User: The target is a DUF1330 domain-containing protein from Novosphingobium, and the binder is an antibody Fv.

Target sequence: MTDTPKGYVVAEVDVHDAEGFAAYRAAVPAVIAQFGGRYVVRGGAITGVEGGAPTGRIVIVEFPSKAQAEAFVNSAEYAPVAAIRQRTSSSRLFVVEGVEG

Starting antibody: VH: EVQLLESGGGLVQPGGSLRLSCAASGFTFSRYAMSWVRQAPGKGLEWVSTILPDSSLKYDAESVKGRFTISRDNSKNTLYLQMNSLRAEDTAVYYCAKHPIPGDEDDPDDEEVPWGQGTLVTVSS VL: QSALTQPRSVSGSPGQSVTISCTGTRSDVGSLNLASWYQQHPGKAPKVIIYDASKRPSGVPDRFSGSKSGNTASLTISGLQAEDEADYYCSALKLLKMLFGGGTKVTVL

This is the structural model for those sequences.
Amino acid sequence: MTDTPKGYVVAEVDVHDAEGFAAYRAAVPAVIAQFGGRYVVRGGAITGVEGGAPTGRIVIVEFPSKAQAEAFVNSAEYAPVAAIRQRTSSSRLFVVEGVEG
Amino acid sequence: EVQLLESGGGLVQPGGSLRLSCAASGFTFSRYAMSWVRQAPGKGLEWVSTILPDSSLKYDAESVKGRFTISRDNSKNTLYLQMNSLRAEDTAVYYCAKHPIPGDEDDPDDEEVPWGQGTLVTVSS
Amino acid sequence: QSALTQPRSVSGSPGQSVTISCTGTRSDVGSLNLASWYQQHPGKAPKVIIYDASKRPSGVPDRFSGSKSGNTASLTISGLQAEDEADYYCSALKLLKMLFGGGTKVTVL
Repeated sequence: MTDTPKGYVVAEVDVHDAEGFAAYRAAVPAVIAQFGGRYVVRGGAITGVEGGAPTGRIVIVEFPSKAQAEAFVNSAEYAPVAAIRQRTSSSRLFVVEGVEG
Repeated sequence: EVQLLESGGGLVQPGGSLRLSCAASGFTFSRYAMSWVRQAPGKGLEWVSTILPDSSLKYDAESVKGRFTISRDNSKNTLYLQMNSLRAEDTAVYYCAKHPIPGDEDDPDDEEVPWGQGTLVTVSS
Repeated sequence: QSALTQPRSVSGSPGQSVTISCTGTRSDVGSLNLASWYQQHPGKAPKVIIYDASKRPSGVPDRFSGSKSGNTASLTISGLQAEDEADYYCSALKLLKMLFGGGTKVTVL
């Protein structure tokens, strides 16, 4: 359905173990793709405007729906990959629904 | 120059063991997940095993689980496959490959790495 | 695991186009968005010619193109040349697992 609002996983990731984080970077894209996700922001350059810019990288992944984004973050496939991110970085992750098309 | 070079293949009896090695050069080996893929004579490609850059996760094909162990030594730029309890159906050319990273367009140094030439393992009584 | 289905063979004359299909199950739709295609000449190692469904590595001619629709990925070789005679494999990723199709022999007549 072209009218279903997209879902977005939004992450701020402050990497403190770059070598260990390479493992996360190697594994997570395939799980994202399996759940129909695509990167729309993947550590792009940040210009601070007001209130302080993030110190870490920003990642935004678009999914066909919020439900699909939730399925990804809660999946058995993601769980061991998420553990790599959690031990190699300080991060905030949340899922947000996009506007209707 | 960028390459992967497999070694350690040979003739072995059923139930025996072999250790394959894959020497990497010309790229940042420690950045990438690595895979073994095999091809029995006259057959197609079959994935065998994959290891993450830091060895934190490993995954094996069901046909080899419990018998084969993938490992790596990033200080030596070398990938390994320990093969135990070998069977006739394990006869194949074993290829070493960089595991693909889907959508890796914004990594600063995405490196193209050709597959290795393979090493032949023959399991025969 | 889900099987990726390819035709056993396709053939064409020099200068023609051929298309190889790679069909998975409905559960493979997301993984096939990032399908890879490998070319293998006799006695040689496989070489990646398409990744992420439609992108070409450096040095791969633009007569090789990839596309995806639903649970089917496609490789098209336009302007077929004698050196394109080879086996072609599609592949998809599920986490750390690589799924391969059974391979398609391309014959140049």

What is the site like?

Expert: It combines an alanine-rich helical surface with Arg42 and Arg57 on strands. Numbering is sequential along each chain; antibody residues are marked heavy or light, and the rest are the target's. All structures and binding effects here are computed, not measured.

User: Categorise aspartate in place of heavy Glu105: affinity-enhancing, affinity-reducing or affinity-neutral.

Expert: Affinity-neutral, as predicted. The glutamate only grazes Arg42, and the shorter aspartate makes no lasting contact, so little seems at stake. The parent sequence stays.

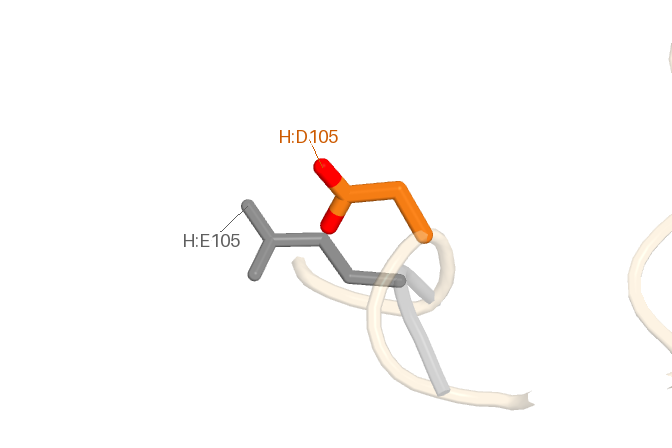
Aspartate in place of heavy Glu105, old side chain gray and new orange, with no target residue (otherwise blue) near enough to draw. The close-ups each come from a single predicted structure, whose polar contacts are dashed; the discussion ignores those that don't recur across predictions.

User: Would glycine in place of heavy Pro102 disrupt binding?

Expert: No, it is predicted to enhance binding, and joins the parent sequence. Proline's contacts with Pro29 and Ala30 go, and glycine just brushes Arg42. However, heavy Asp54 meets Ala23, light Lys94 and light Leu95 engage Gln34, and heavy Arg31 escapes the like-charged Arg25. A more flexible CDR-H3 may let the antibody settle better.

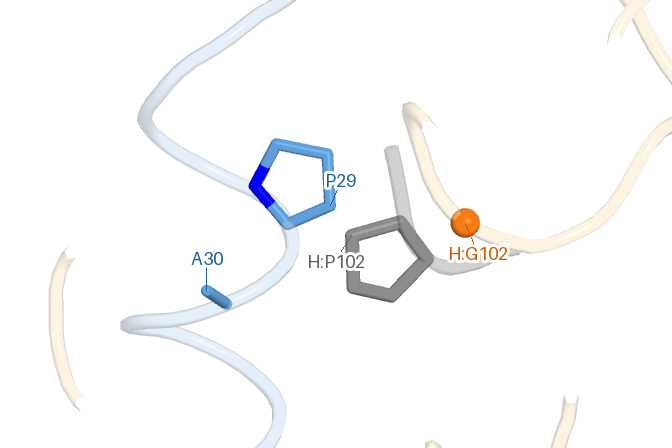
Glycine in place of heavy Pro102, with Pro29 and Ala30.

User: Is the variant with alanine in place of heavy Gly103, asparagine in place of heavy Asp107 and valine in place of light Ser31 worse than the parent sequence?

Expert: No, they're predicted to be comparable, so none is kept. Alanine, like glycine, skims Arg42, while valine rests against Gln34. Asparagine gives up a salt bridge to Arg25, but heavy Asp106 forms one, perhaps compensating.

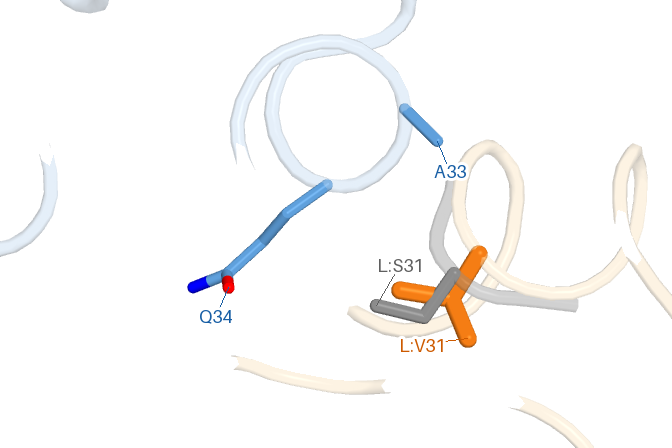
Valine in place of light Ser31, with Ala33 and Gln34.

User: How would you categorise isoleucine in place of light Leu93 with asparagine in place of light Leu95?

Expert: Affinity-neutral in the model, and neither is retained. Isoleucine sits closer against Ala30, and asparagine adds a hydrogen bond to Gln34 alongside the existing backbone one, without evident benefit.

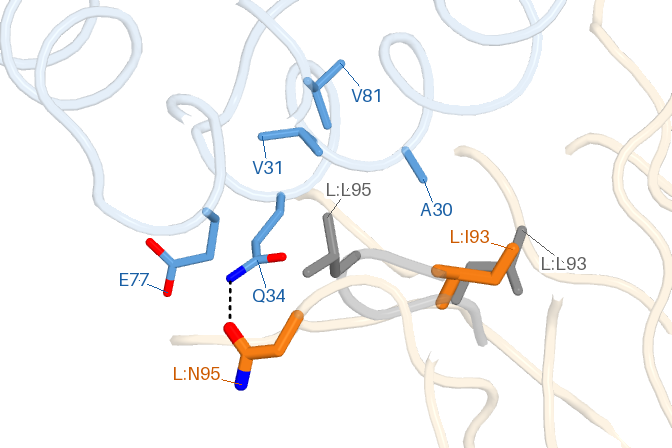
Isoleucine and asparagine in place of light Leu93 and light Leu95, with Ala30, Val31 and Gln34.

User: Would methionine in place of heavy Arg31, phenylalanine in place of heavy Leu57 and asparagine in place of light Lys94 disrupt binding?

Expert: Yes, severely by prediction, so they are discarded. In the parent sequence, the arginine lies lightly by Ala22 and Ala26, the leucine against Pro80 and the lysine against Gln34. The variant cannot be placed reliably on the target, leaving the cause unclear.

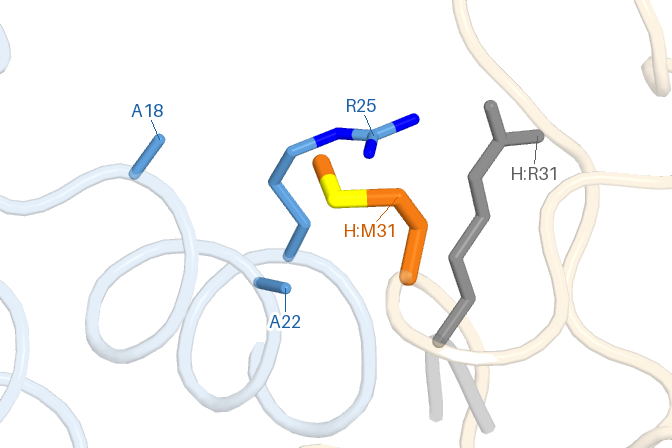
Methionine in place of heavy Arg31, with Ala22 and Arg25.

User: Does tyrosine in place of light Leu93 bind worse than the parent sequence?

Expert: Yes, it is predicted to be worse, and leucine stays. Both merely graze Ala30, so the contacts don't explain the loss.

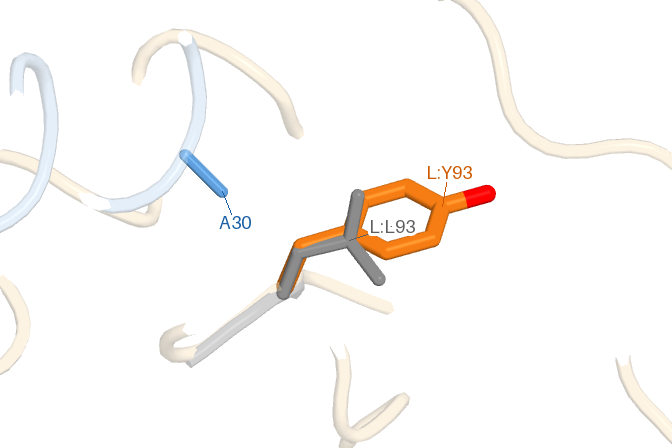
Tyrosine in place of light Leu93, with Ala30.

User: Categorise isoleucine in place of heavy Leu52 with aspartate in place of heavy Glu105.

Expert: Predicted affinity-enhancing, and both enter the parent sequence. Isoleucine touches Ala23 and Ala27 more lightly than leucine. Where glutamate had no stable contact, aspartate forms a backbone-to-backbone hydrogen bond with Arg42 and lies against Gly44. That may help, but this aspartate was neutral alone in the starting sequence, so neither mutation can take sole credit.

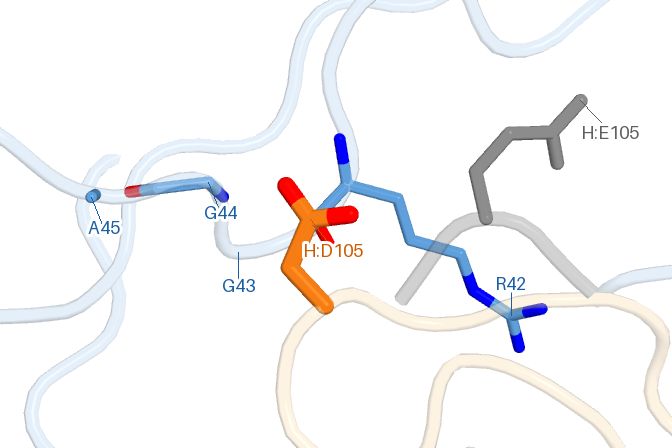
Aspartate in place of heavy Glu105, the old binder laid onto the new pose, with Arg42 and Gly44.

User: Would glutamate in place of heavy Arg31, leucine in place of heavy Ile52 and glutamate in place of heavy Asp105 disrupt binding?

Expert: Yes, predicted binding weakens, and all are dropped. Heavy Glu31 removes the like-charge pairing with Arg25, and leucine regains Ala23 and Ala27. Heavy Glu105 forms a salt bridge to Arg57, but loses the backbone bond to Arg42, while heavy Asp106 loses its own bridge to Arg57. Heavy Ile101 also leaves Ala26, so the loop's fit may matter more than favorable charge alone.

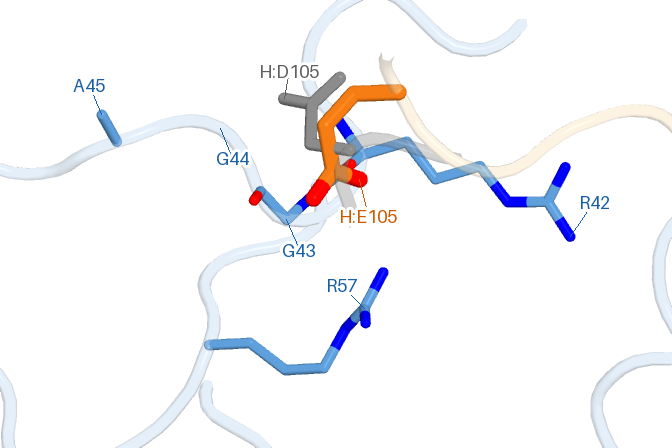
Glutamate in place of heavy Asp105, with Arg42, Gly44 and Arg57.

User: Is the variant with glycine in place of heavy Arg31, serine in place of heavy Tyr32 and arginine in place of heavy Leu57 worse?

Expert: Yes, far worse in the prediction, so the parent sequence stands. Glycine relieves the charge opposition with Arg25, serine loses tyrosine's slight touch on Ala26, and arginine still meets Pro80. Heavy Ile101 loses Arg25, Ala26 and its backbone bond to Arg42, possibly because the trimmed CDR-H1 no longer supports it.

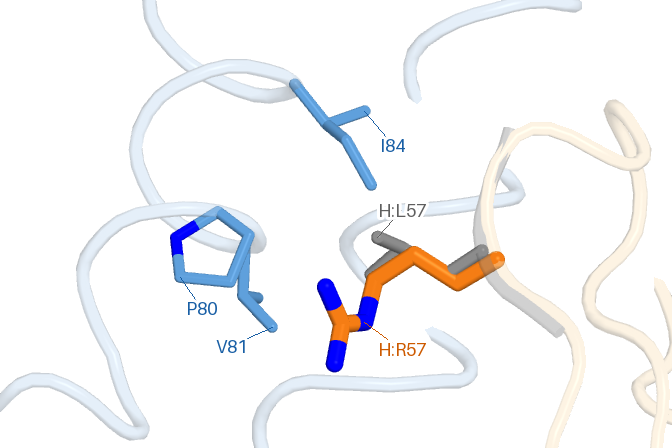
Arginine in place of heavy Leu57, with Pro80, Val81 and Ile84.

User: Which category fits serine in place of heavy Gly103, alanine in place of light Pro57 and phenylalanine in place of light Leu95?

Expert: Affinity-enhancing, by prediction, and all are carried forward. Serine loses glycine's backbone bond to Arg42, and light position 57 stays off the target. Phenylalanine keeps leucine's contacts with Gln34 and Glu77 and also reaches Val31 and Val81. Covering those hydrophobic residues is a plausible explanation, though the mutation isn't isolated.

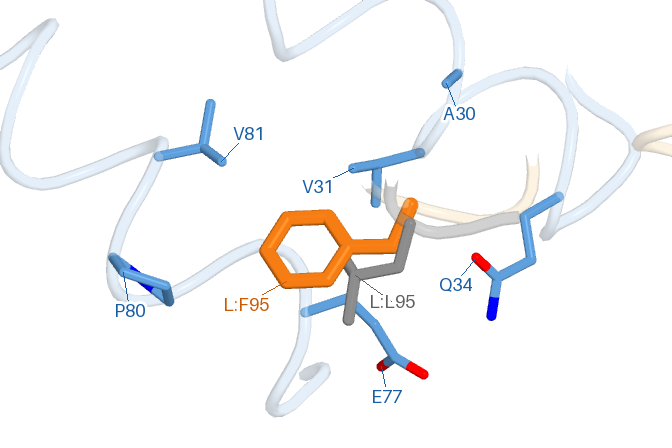
Phenylalanine in place of light Leu95, with Val31, Gln34, Glu77 and Val81.

User: Would lysine in place of heavy Leu57 and serine in place of heavy Asp104 disrupt binding?

Expert: Yes, the predicted loss is large, and neither is kept. No dependable binding arrangement emerges. The aspartate forms salt bridges with Arg25, Arg42 and Arg57, which uncharged serine cannot do, and lysine replaces a nonpolar partner for Pro80. Either could be responsible.

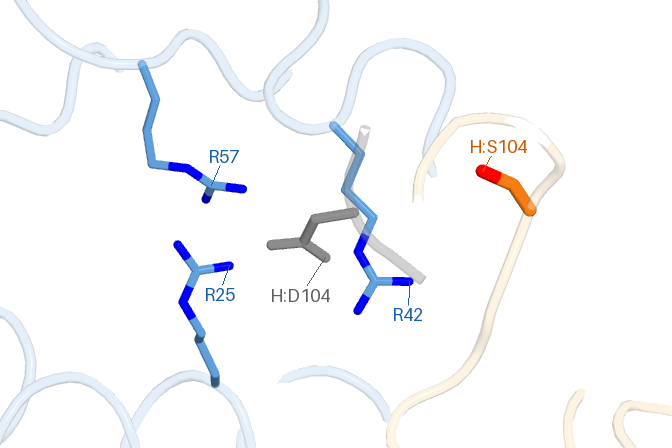
Serine in place of heavy Asp104, the variant laid onto the earlier pose, with Arg25, Arg42 and Arg57.

User: Is isoleucine in place of heavy Leu57 worse than the parent sequence?

Expert: No, predicted binding is comparable, and leucine remains. Both rest on Pro80, which apparently accepts either similarly sized aliphatic side chain.

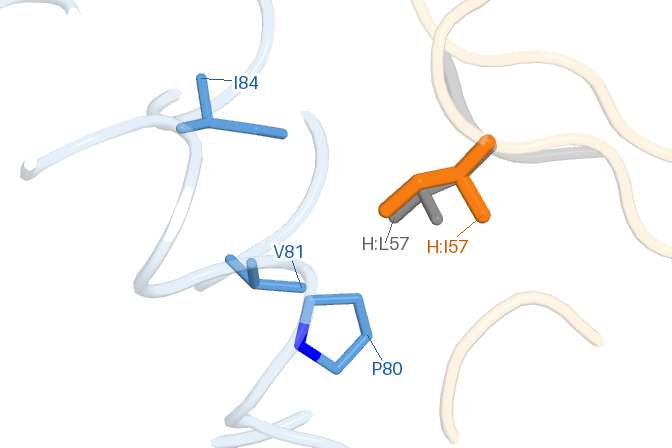
Isoleucine in place of heavy Leu57, with Pro80, Val81 and Ile84.

User: Categorise alanine in place of heavy Ser103, methionine in place of light Ser31 and aspartate in place of light Leu96.

Expert: Predicted affinity-reducing, so they are set aside. Alanine still skims Arg42, methionine only brushes Ala33, and aspartate loses leucine's faint contact with Ala27. Light Lys94 leaves Gln34 and light Phe95 leaves Val81, suggesting a loosened CDR-L3.

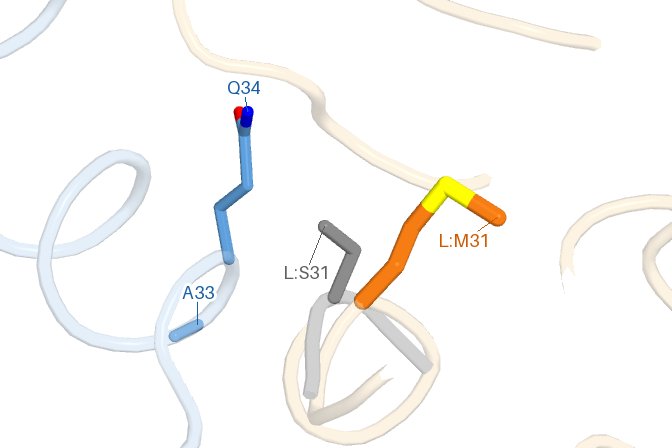
Methionine in place of light Ser31, with Ala33 and Gln34.

User: Would valine in place of heavy Ile101 and asparagine in place of light Ser31 disrupt binding?

Expert: Yes, modelled binding weakens, and neither is adopted. Valine keeps Ala26 and the backbone bond to Arg42 while adding Arg25. Asparagine lies more firmly than serine against Ala33 and Gln34. Light Lys94 loses Gln34, but the contacts offer no clear explanation.

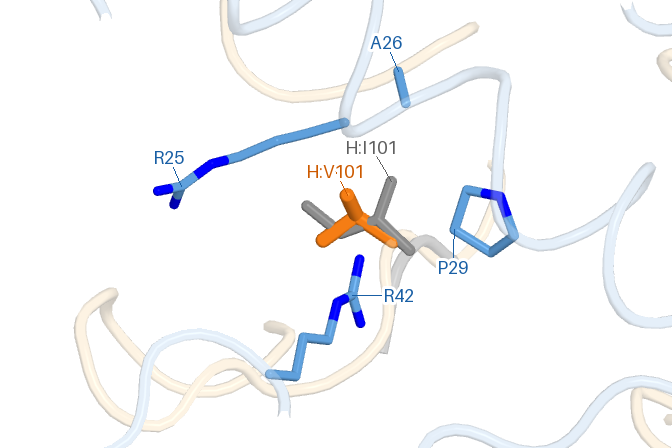
Valine in place of heavy Ile101, with Arg25, Ala26 and Arg42.

User: Is the variant with tyrosine in place of heavy Asp106 and methionine in place of light Phe95 worse?

Expert: Yes, predicted worse, so the parent sequence holds. Tyrosine loses aspartate's salt bridge to Arg57 and its contact with Gly43, and heavy Asp104 and heavy Asp105 lose bonds to Arg42. Methionine retains Gln34 and Glu77 but misses Val31 and Val81. Both mutations may contribute.

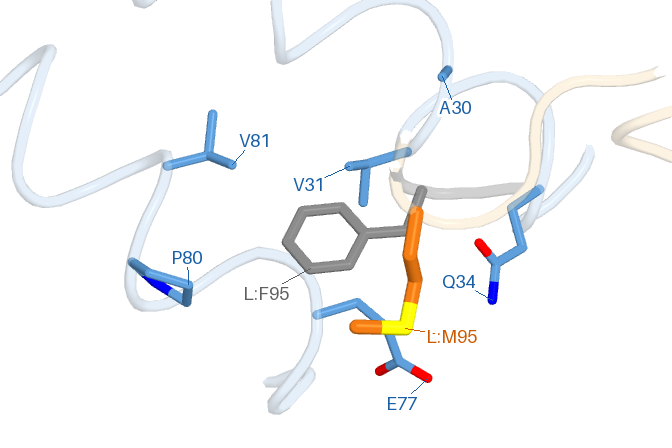
Methionine in place of light Phe95, with Val31, Gln34, Glu77 and Val81.

User: Which design is best overall?

Expert: The one with heavy Ile52, heavy Gly102, heavy Ser103, heavy Asp105, light Ala57 and light Phe95. It is predicted to bind far better than the start, with a confidently modelled interface.

Final sequence: VH: EVQLLESGGGLVQPGGSLRLSCAASGFTFSRYAMSWVRQAPGKGLEWVSTIIPDSSLKYDAESVKGRFTISRDNSKNTLYLQMNSLRAEDTAVYYCAKHPIGSDDDDPDDEEVPWGQGTLVTVSS VL: QSALTQPRSVSGSPGQSVTISCTGTRSDVGSLNLASWYQQHPGKAPKVIIYDASKRASGVPDRFSGSKSGNTASLTISGLQAEDEADYYCSALKFLKMLFGGGTKVTVL

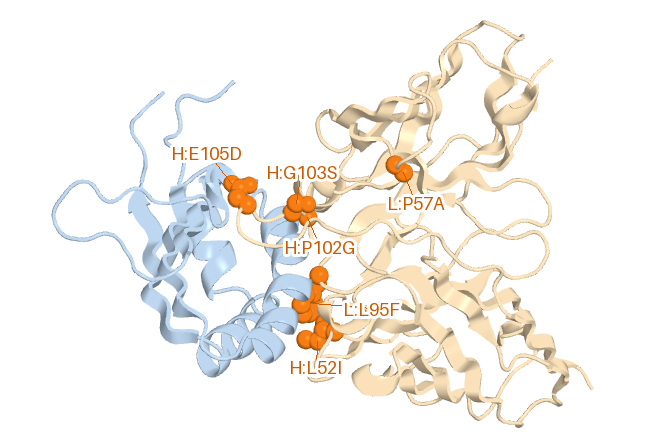
The final complex, target pale blue and binder pale orange, with changed side chains as orange spheres.

User: What does this target want from a binder?

Expert: The predictions favor a flexible, acidic CDR-H3 against the arginines: glycine at heavy 102, with aspartates at heavy 104, 106 and 107 pairing with Arg25, Arg42 and Arg57. Heavy Ile101 and heavy Asp105 hold Arg42 through backbone bonds.

On the helices, they favor nonpolar side chains: heavy Ile52 and heavy Pro53 by Ala23, leucine or isoleucine at heavy 57 on Pro80, and light Phe95 across Val31 and Val81. Heavy Asp54 and heavy Ser56 provide polar partners for Arg87, and light Lys94 lies against Gln34.

They argue against proline at heavy 102 and tyrosine at light 93. Less certainly, since those mutations came in combination, they disfavor removing the charge at heavy 104 or 106, replacing heavy Arg31, and putting aromatic or positively charged residues at heavy 57.